Redesigning a nanobody against a toxin from Actinomycetota

Target toxin: MRPQWGEVWWCDTVTAGRRPCVVLSRNAAISRLDKVLVVPATTTVRGLESEVELDPDHDAVPRWCVLNLDTPEVLPRSAFSERVGSLSFDRMQQVCRALAAAVDCR

Starting nanobody, numbered sequentially along the chain: QVQLQESGGGLVQAGGSLRLSCAASGNTSIIDQVGWYRQAPGKEREFVAGITATGTRYADSVKGRFTISRDNAKNTVYLQMNSLKPEDTAVYYCAAFIDGEPDAYWGQGTQVTVSS

Co-folded model of the target and the binder:
């Protein structure tokens, strides 16, 4: 099964073990490349503009968590094990704004 | 391995209060997050409140009425439920989440019944 933009998957991350991760790569890139850009979920809150809070009441995540767009990872498809669901379009817009902040594109 | 035991449920009239407890035992030092969930008859289990090292979170339906807290010395997480409504009637479960593990450890649940 191929991950798609805006989906949440359990992934084996490089730095932090197995975590829910949000797919940032556009679908066109995923279909052509071995690697997928993701942001792993964490419970560490730093108060940064690059952070997006997710919760299981509104989002397809198994528990409360934070995405820190300062720490994305590139993972091979083999790191993706189980699809959790998809974030809403509005939530992905928040993620995109946080990523723009993380890379100083504003 | 972690074991959880809920307590404090019961029958209460609308507008009343209850405090639920979730006592954790076993390897409790590895718990990353504790949450309260509830399941009403014929409905799916839903998130109520969660607590991590950095803060607390609440479902919209309970904000301002419920408070999650913890006592680390007793390895116990509490859910103070105020201004209870009949729609709060459910079996309440606590769940412990371990960093890197996809599945939670669940308690057996405690019944909360709110009569009008």
């Amino acid at each position: 099964m191929r991950p798609q933009w805006g989906e949440v998957w359990w992934c084996d991350t490089v730095t932090a073990g197995r975590r829910p991760c949000v797919v940032l790569s556009r679908n066109a890139a995923i279909s052509r490349l071995d690697k997928v850009l993701v942001v792993p979920a964490t419970t560490t809150v730093r108060g940064l503009e690059s952070e997006v809070e997710l919760d299981p009441d509104h989002d397809a995540v198994p528990r409360w968590c934070v995405l820190n767009l300062d720490t994305p990872e590139v993972l091979p498809r083999s790191a993706f094990s189980e699809r959790v669901g998809s974030l809403s379009f509005d939530r992905m817009q928040q993620v995109c704004r946080a990523l723009a902040a993380a890379v100083d594109c504003r | 391995q972690v074991q959880l035991q809920e307590s404090g449920g019961g029958l209460v009239q609308a507008g009343g209060s209850l405090r639920l407890s979730c006592a954790a035992s076993g390897n409790t030092s590895i718990i990353d997050q504790v949450g309260w969930y509830r399941q009403a008859p014929g409905k799916e289990r839903e998130f109520v409140a969660g607590i991590t090292a950095t803060g607390t979170r609440y479902a919209d339906s309970v904000k301002g009425r419920f408070t999650i807290s913890r006592d680390n010395a007793k390895n116990t997480v509490y859910l103070q439920m105020n201004s209870l409504k009949p729609e709060d009637t459910a079996v309440y479960y606590c769940a412990a989440f371990i960093d890197g593990e996809p599945d939670a450890y669940w308690g057996q649940g405690t019944q909360v019944t709110v009569s009008s």

All structures here are computed, so read every effect on binding as a prediction rather than a measurement.

Trial 1. The binder's Thr56 and Tyr58, both in the CDR2 loop, make no steady contact with the target. Would Thr56→Lys/Tyr58→Glu make the binder better? Result: Probably, yes, and by a large margin. Lys56 grazes target Trp64, while Glu58 makes no lasting contact. In the binder's framework, the Phe47 backbone gains a hydrogen bond to target Asp57, and Asp60 loses one to target His58. These small shifts do not explain so large a gain. Both replacements are carried forward.

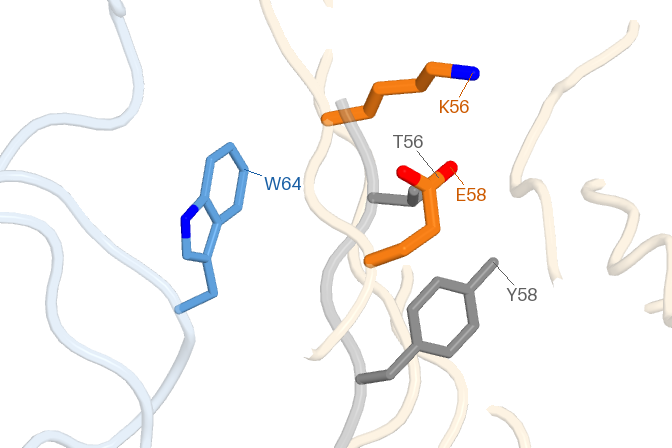
Thr56→Lys/Tyr58→Glu near target Trp64, with old side chains gray, new ones orange and target residues blue. Only one of the repeated predictions is pictured each time, with dashes for its possible hydrogen bonds; some don't hold up in repeat predictions, and the text doesn't count them.

Trial 2. Binder Gly55 in CDR2 brushes target Thr43 and Trp64, and Gly100 in CDR3 hydrogen-bonds through its backbone to target Arg18. What does Gly55→Tyr/Gly100→Glu do to the predicted strength of the complex? Result: Weakens it greatly. Tyr55 rests on target Val45 and Trp64, and Glu100 on target Gly17 and Arg18, but the backbone bond is gone. Glycine permits turns that other residues resist, so either loop may be strained.

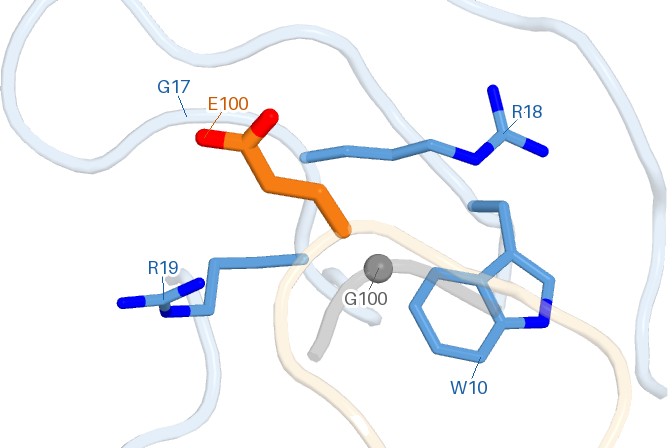
Gly100→Glu with target Trp10, Gly17, Arg18 and Arg19.

Trial 3. With binder Gly100 again bonded to target Arg18, does the Gly100→Tyr variant weaken or strengthen the modeled association? Result: Weakens it severely, leaving no reliable binding pose. Since this replacement stands alone, the loss belongs to position 100. The backbone probably needs glycine's small size or flexibility to approach the target.

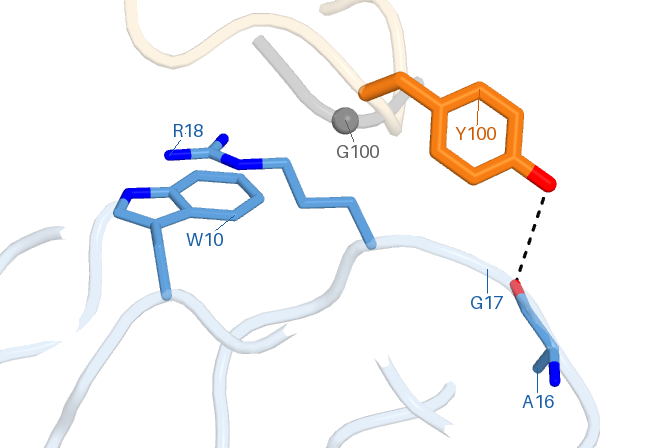
Gly100→Tyr with target Trp10, Ala16, Gly17 and Arg18.

Trial 4. Binder Gly55 lies lightly against target Thr43 and Trp64, and Gly100 holds target Arg18. Would Gly55→Tyr/Gly100→Tyr tighten or loosen the predicted grip? Result: Loosen it drastically, and the binder's placement becomes uncertain. Tyr100 alone is enough to do this, so we learn only that Tyr55 does not rescue it.

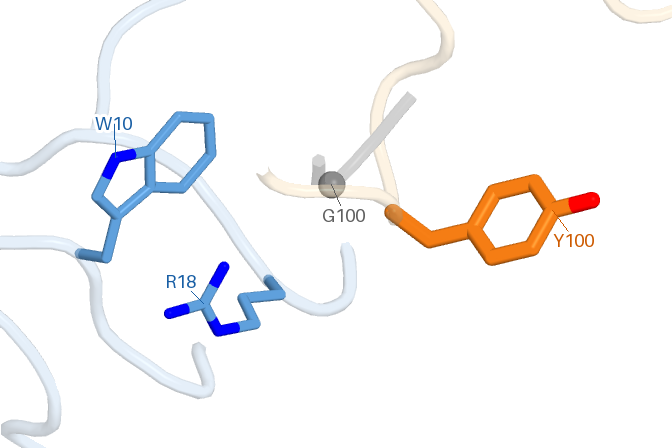
Gly100→Tyr with target Trp10 and Arg18.

Trial 5. Binder Asp32 in CDR1 just reaches target Arg63, and Thr54 in CDR2 skims target Thr43 and Thr44. Might the Asp32→Gly/Thr54→Gly variant be expected to bind more poorly? Result: Yes, poorer binding is expected. Gly32 has no steady partner, and Gly54 only grazes target Thr43 and Val45. Binder Arg57 gains contact with target Asp55, but binder Phe47 loses its bond to target Asp57. Two extra glycines may leave the loops too mobile.

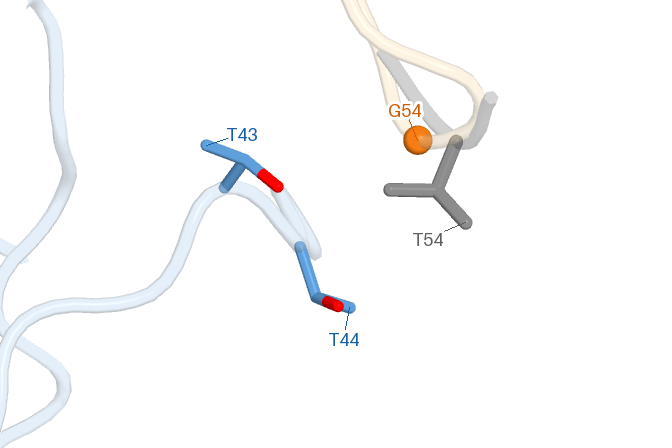
Thr54→Gly with target Thr43 and Thr44.

Trial 6. Binder Thr54 sits at the edge of target Thr43 and Thr44, while Asp99 in CDR3 forms a salt bridge with target Arg19. Does Thr54→Val/Asp99→Val weaken or strengthen predicted binding? Result: Weakens it sharply, and no dependable pose emerges. Valine offers neither threonine's hydroxyl nor aspartate's charge. Losing the salt bridge is a plausible cause, though the two effects cannot be separated.

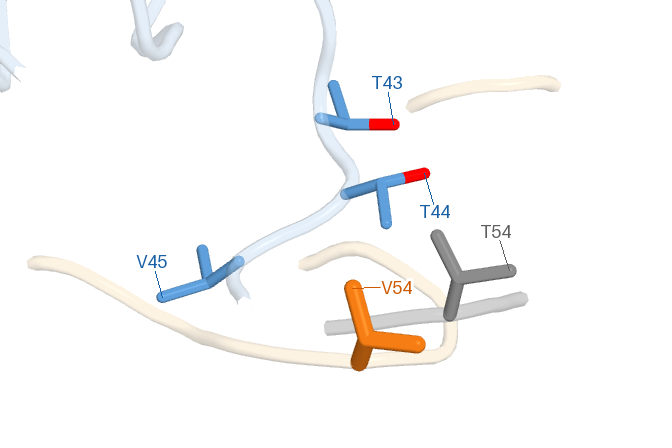
Thr54→Val with target Thr43, Thr44 and Val45.

Trial 7. Binder Gly50 in CDR2 has slight contact with target Trp64, and Phe97 in CDR3 lies against target Arg63. Would Gly50→Arg/Phe97→Leu make the binder better? Result: Probably not; it looks far worse, with no trustworthy pose. Arginine may be too large for the space by Trp64, and leucine lacks the flat aromatic face that suits an arginine partner. Either could be responsible.

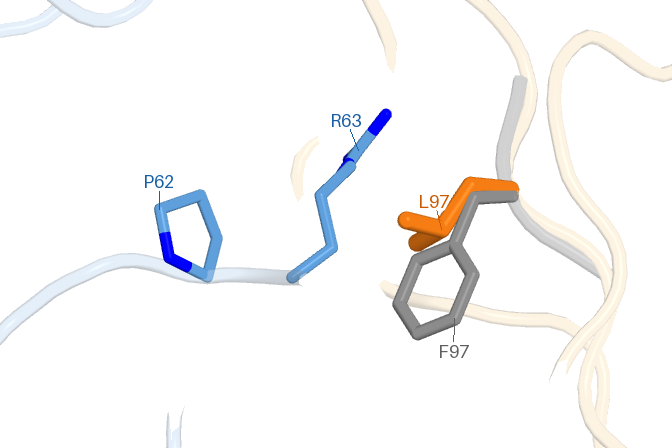
Phe97→Leu with target Pro62 and Arg63, the variant overlaid on the earlier design's pose.

Trial 8. Binder Thr54 and Gly55 both skim target Thr43, with the first also near Thr44 and the second near Trp64. What does Thr54→Ile/Gly55→Tyr do to the predicted strength of the complex? Result: Weakens it greatly, and the binder finds no convincing position. Two bulky neighbors may distort a turn that lies close to the target.

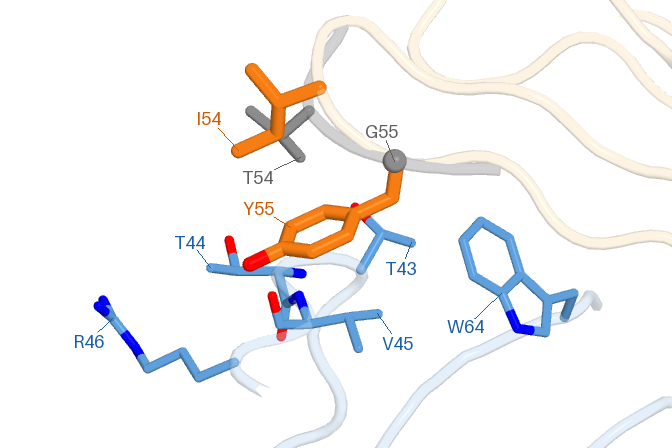
Thr54→Ile/Gly55→Tyr with target Thr43 to Arg46 and Trp64, the variant overlaid on the earlier design's pose.

Trial 9. Binder Gly55 brushes target Thr43 and Trp64, and binder Asp99 pairs with target Arg19. Does the Gly55→Arg/Asp99→Lys variant weaken or strengthen the modeled association? Result: Weakens it by a wide margin, leaving the pose unresolved. Lysine would face Arg19 with a like charge, and position 55 again loses its glycine. Both may contribute.

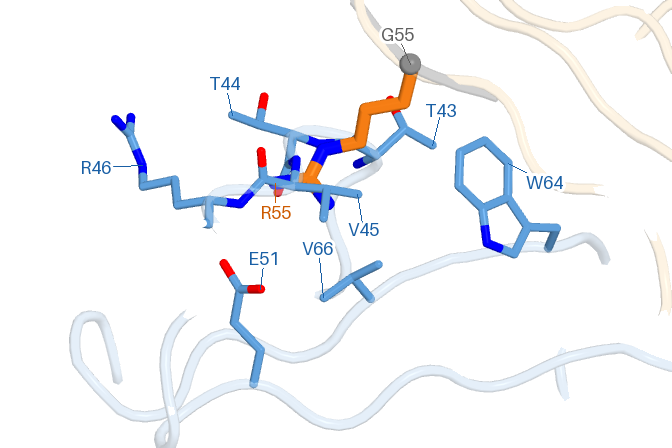
Gly55→Arg with target Thr43 to Arg46, Glu51, Trp64 and Val66, the variant overlaid on the earlier design's pose.

Trial 10. Binder Gln33 in CDR1 hydrogen-bonds to the backbone of target Trp64, and Pro102 in CDR3 rests on target Trp10. Would Gln33→Tyr/Pro102→Tyr tighten or loosen the predicted grip? Result: Loosen it drastically, with no reliable pose. Tyrosine might not reproduce glutamine's bond, and removing proline could relax CDR3 out of shape.

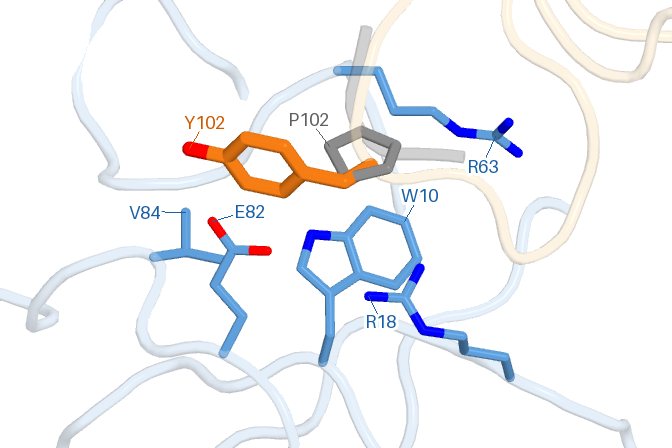
Pro102→Tyr with target Trp10, Arg18, Arg63, Glu82 and Val84.

Trial 11. In CDR2, binder Thr52 leans on target Thr43, and Thr54 skims target Thr43 and Thr44. Might the Thr52→Ser/Thr54→Asn variant be expected to bind more poorly? Result: No; it is predicted to bind better. Ser52 stays against Thr43 and hydrogen-bonds to both its backbone and its side chain. Asn54 settles on Thr44 and makes a backbone-to-backbone bond with target Val45, while binder Gln33 gains packing against target Trp64. Polar residues without threonine's branch near the backbone may let the loops meet more closely. The pair is carried forward, with the credit undivided.

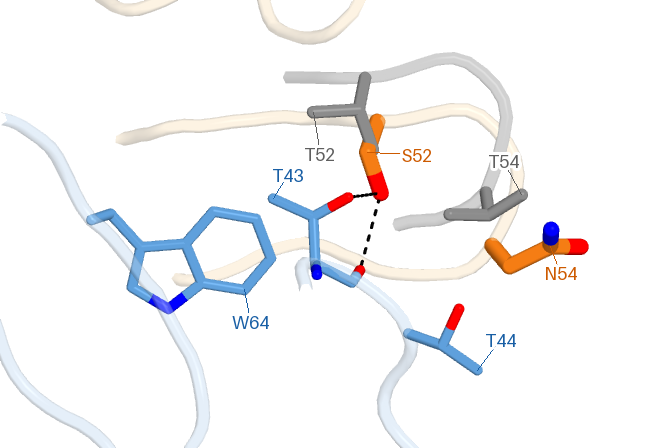
Thr52→Ser/Thr54→Asn with target Thr43, Thr44 and Trp64.

Trial 12. Binder Ser52 bonds to target Thr43, while Arg57, also in CDR2, forms a salt bridge with target Glu53 and lies on target Trp64. Does Ser52→Asn/Arg57→His weaken or strengthen predicted binding? Result: Weakens it sharply. Asn52 keeps the bond to the Thr43 backbone, loses its other Thr43 contacts and meets Trp64. His57 stays on Trp64 and bonds to target Asp55, but no longer reaches Glu53. Binder Asp32 and Tyr37 gain hydrogen bonds, while Phe47 loses its hold on target Asp55 and Asp57. The new contacts apparently fail to make up for the old.

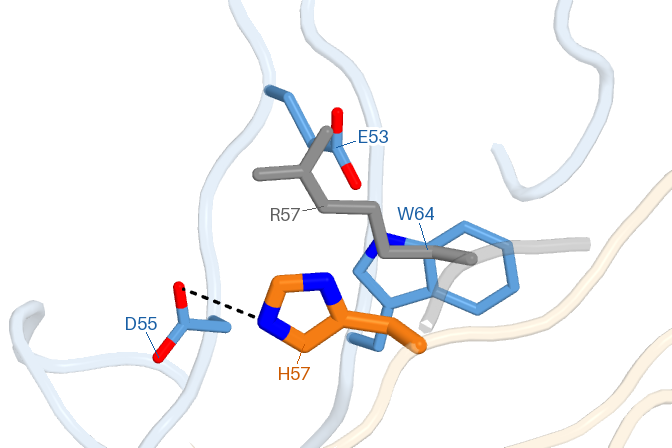
Arg57→His with target Glu53, Asp55 and Trp64.

Trial 13. Binder Arg57 spans target Glu53 and Trp64, and the backbone of Glu101 in CDR3 hydrogen-bonds to target Arg63. Would Arg57→Lys/Glu101→Asp make the binder better? Result: Probably not; it looks far worse, although both charges are preserved. Asp101 keeps the backbone bond. Lys57 lies on target Asp55 and Trp64 but loses touch with Glu53. This suggests that shape and reach matter at position 57, though Asp101 may share the blame.

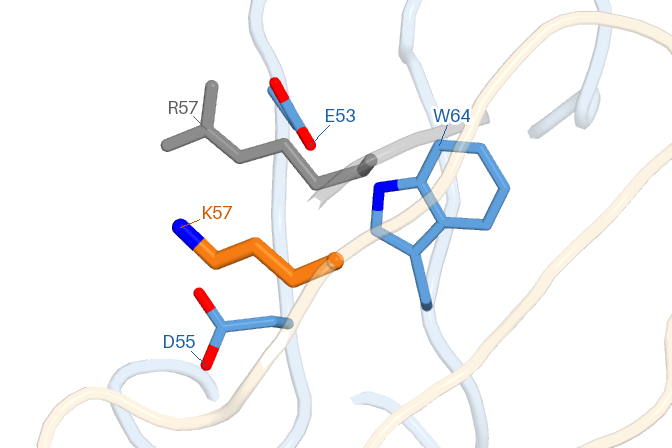
Arg57→Lys with target Glu53, Asp55 and Trp64.

Trial 14. Binder Gly55 now grazes target Thr43, Val45 and Trp64. What does Gly55→Gln do to the predicted strength of the complex? Result: Weakens it greatly. Gln55 presses on Val45 and Trp64, binder Asp32 gains a bond to Thr43, and binder Arg57 gains a salt bridge to target Asp55. However, binder Ser52 loses its packing and side-chain bond with Thr43. A side chain at 55 probably shifts the loop, which would fit the losses in the tyrosine and arginine variants too.

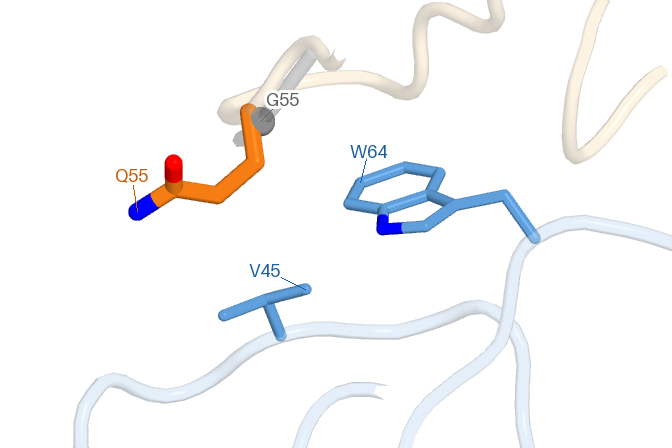
Gly55→Gln with target Val45 and Trp64, the old binder overlaid on the new pose.

Trial 15. Binder Arg57 still pairs with target Glu53 and rests on target Trp64. Does the Arg57→Tyr variant weaken or strengthen the modeled association? Result: Strengthens it. The salt bridge goes, but Tyr57 lies across Glu53, Asp55 and Trp64 of the target and hydrogen-bonds to Asp55. Binder Ser52 trades its bond with the Thr43 side chain for contact with Trp64, and binder Gln33 stops packing on Trp64. Positive charge is thus dispensable at 57. What seems to count is a long, flat side chain reaching both Glu53 and Trp64, which histidine and lysine did not do. Tyr57 is carried forward.

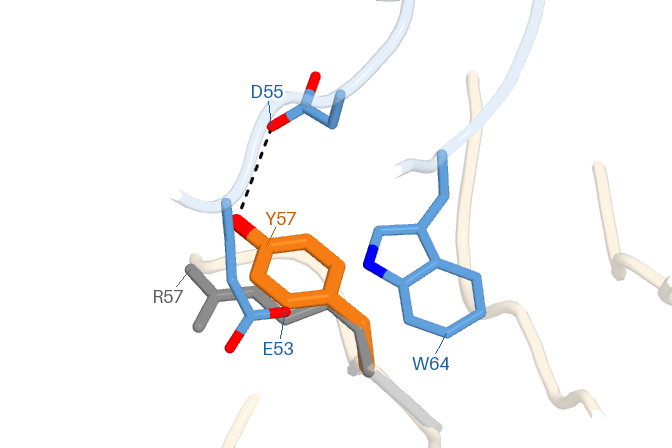
Arg57→Tyr with target Glu53, Asp55 and Trp64.

Trial 16. Binder Gln33 sits against target Thr43 and Arg63 and bonds to the backbone of target Trp64. Would Gln33→Val tighten or loosen the predicted grip? Result: Loosen it greatly. Val33 touches only Trp64, and its side chain cannot hydrogen-bond. Binder Asp32 gains a salt bridge to Arg63, but binder Tyr57 loses its bond to target Asp55, and binder Asp99 stops packing on target Arg19. Glutamine's slender reach and amide tip probably anchor this region.

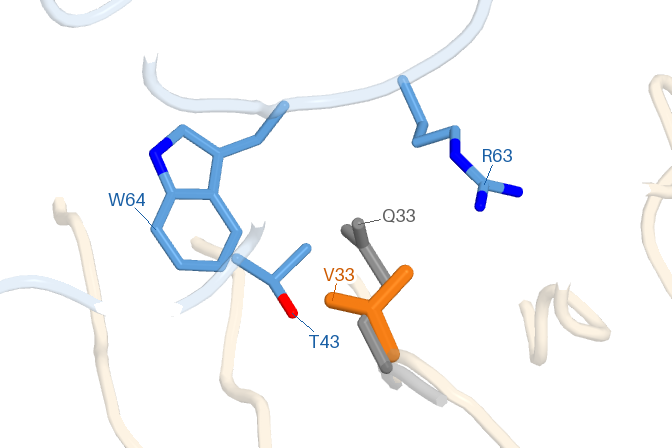
Gln33→Val with target Thr43, Arg63 and Trp64.

Trial 17. Binder Phe97 lies on target Arg63, and binder Asp99 nestles against target Arg19 in a salt bridge. Might the Phe97→Val/Asp99→Thr variant be expected to bind more poorly? Result: Yes, much poorer binding is expected, and no credible pose remains. Removing both the aromatic ring and the negative charge likely leaves the two arginines without suitable partners.

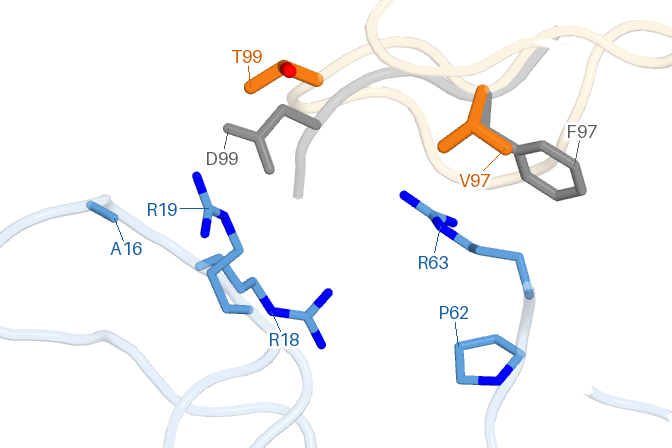
Phe97→Val/Asp99→Thr with target Ala16, Arg18, Arg19, Pro62 and Arg63, the variant overlaid on the earlier design's pose.

The best design overall comes from trial 15 and carries Thr52→Ser/Thr54→Asn/Thr56→Lys/Arg57→Tyr/Tyr58→Glu. It is predicted to bind far better than the starting nanobody, with a confidently modeled interface.

Final sequence: QVQLQESGGGLVQAGGSLRLSCAASGNTSIIDQVGWYRQAPGKEREFVAGISANGKYEADSVKGRFTISRDNAKNTVYLQMNSLKPEDTAVYYCAAFIDGEPDAYWGQGTQVTVSS

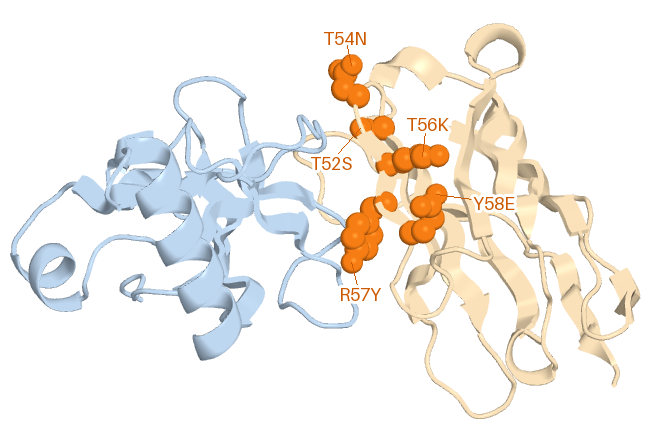
The final complex, with the target pale blue, the binder pale orange and the side chains that differ from the start as orange spheres.

Against this target, the predictions favor a binder that surrounds Trp64 and closely follows the Thr43 to Val45 loop. On the binder, that means glutamine at 33 to bond to the Trp64 backbone, the small polar pair Ser52 and Asn54 along the loop, and tyrosine at 57 across target Glu53, Asp55 and Trp64. Framework Phe47 covers target Asp55, Pro56 and Trp64. Lys56 and Glu58 are favored together, for reasons the contacts leave unclear.

In CDR3, the predictions favor aromatic Phe97 against target Arg63, acidic Asp99 against target Arg19 and Pro102 against target Trp10, although these were replaced only alongside other residues. The binder's backbone matters too, bonding to target Arg63 from positions 98 and 101 and to target Arg18 from Gly100.

The predictions argue against replacing the binder's glycines at 55 and 100, putting valine at 33, or giving up the reach to target Glu53 from 57. Added bulk can create contacts and still lower predicted binding, probably by disturbing the close fit of the loops.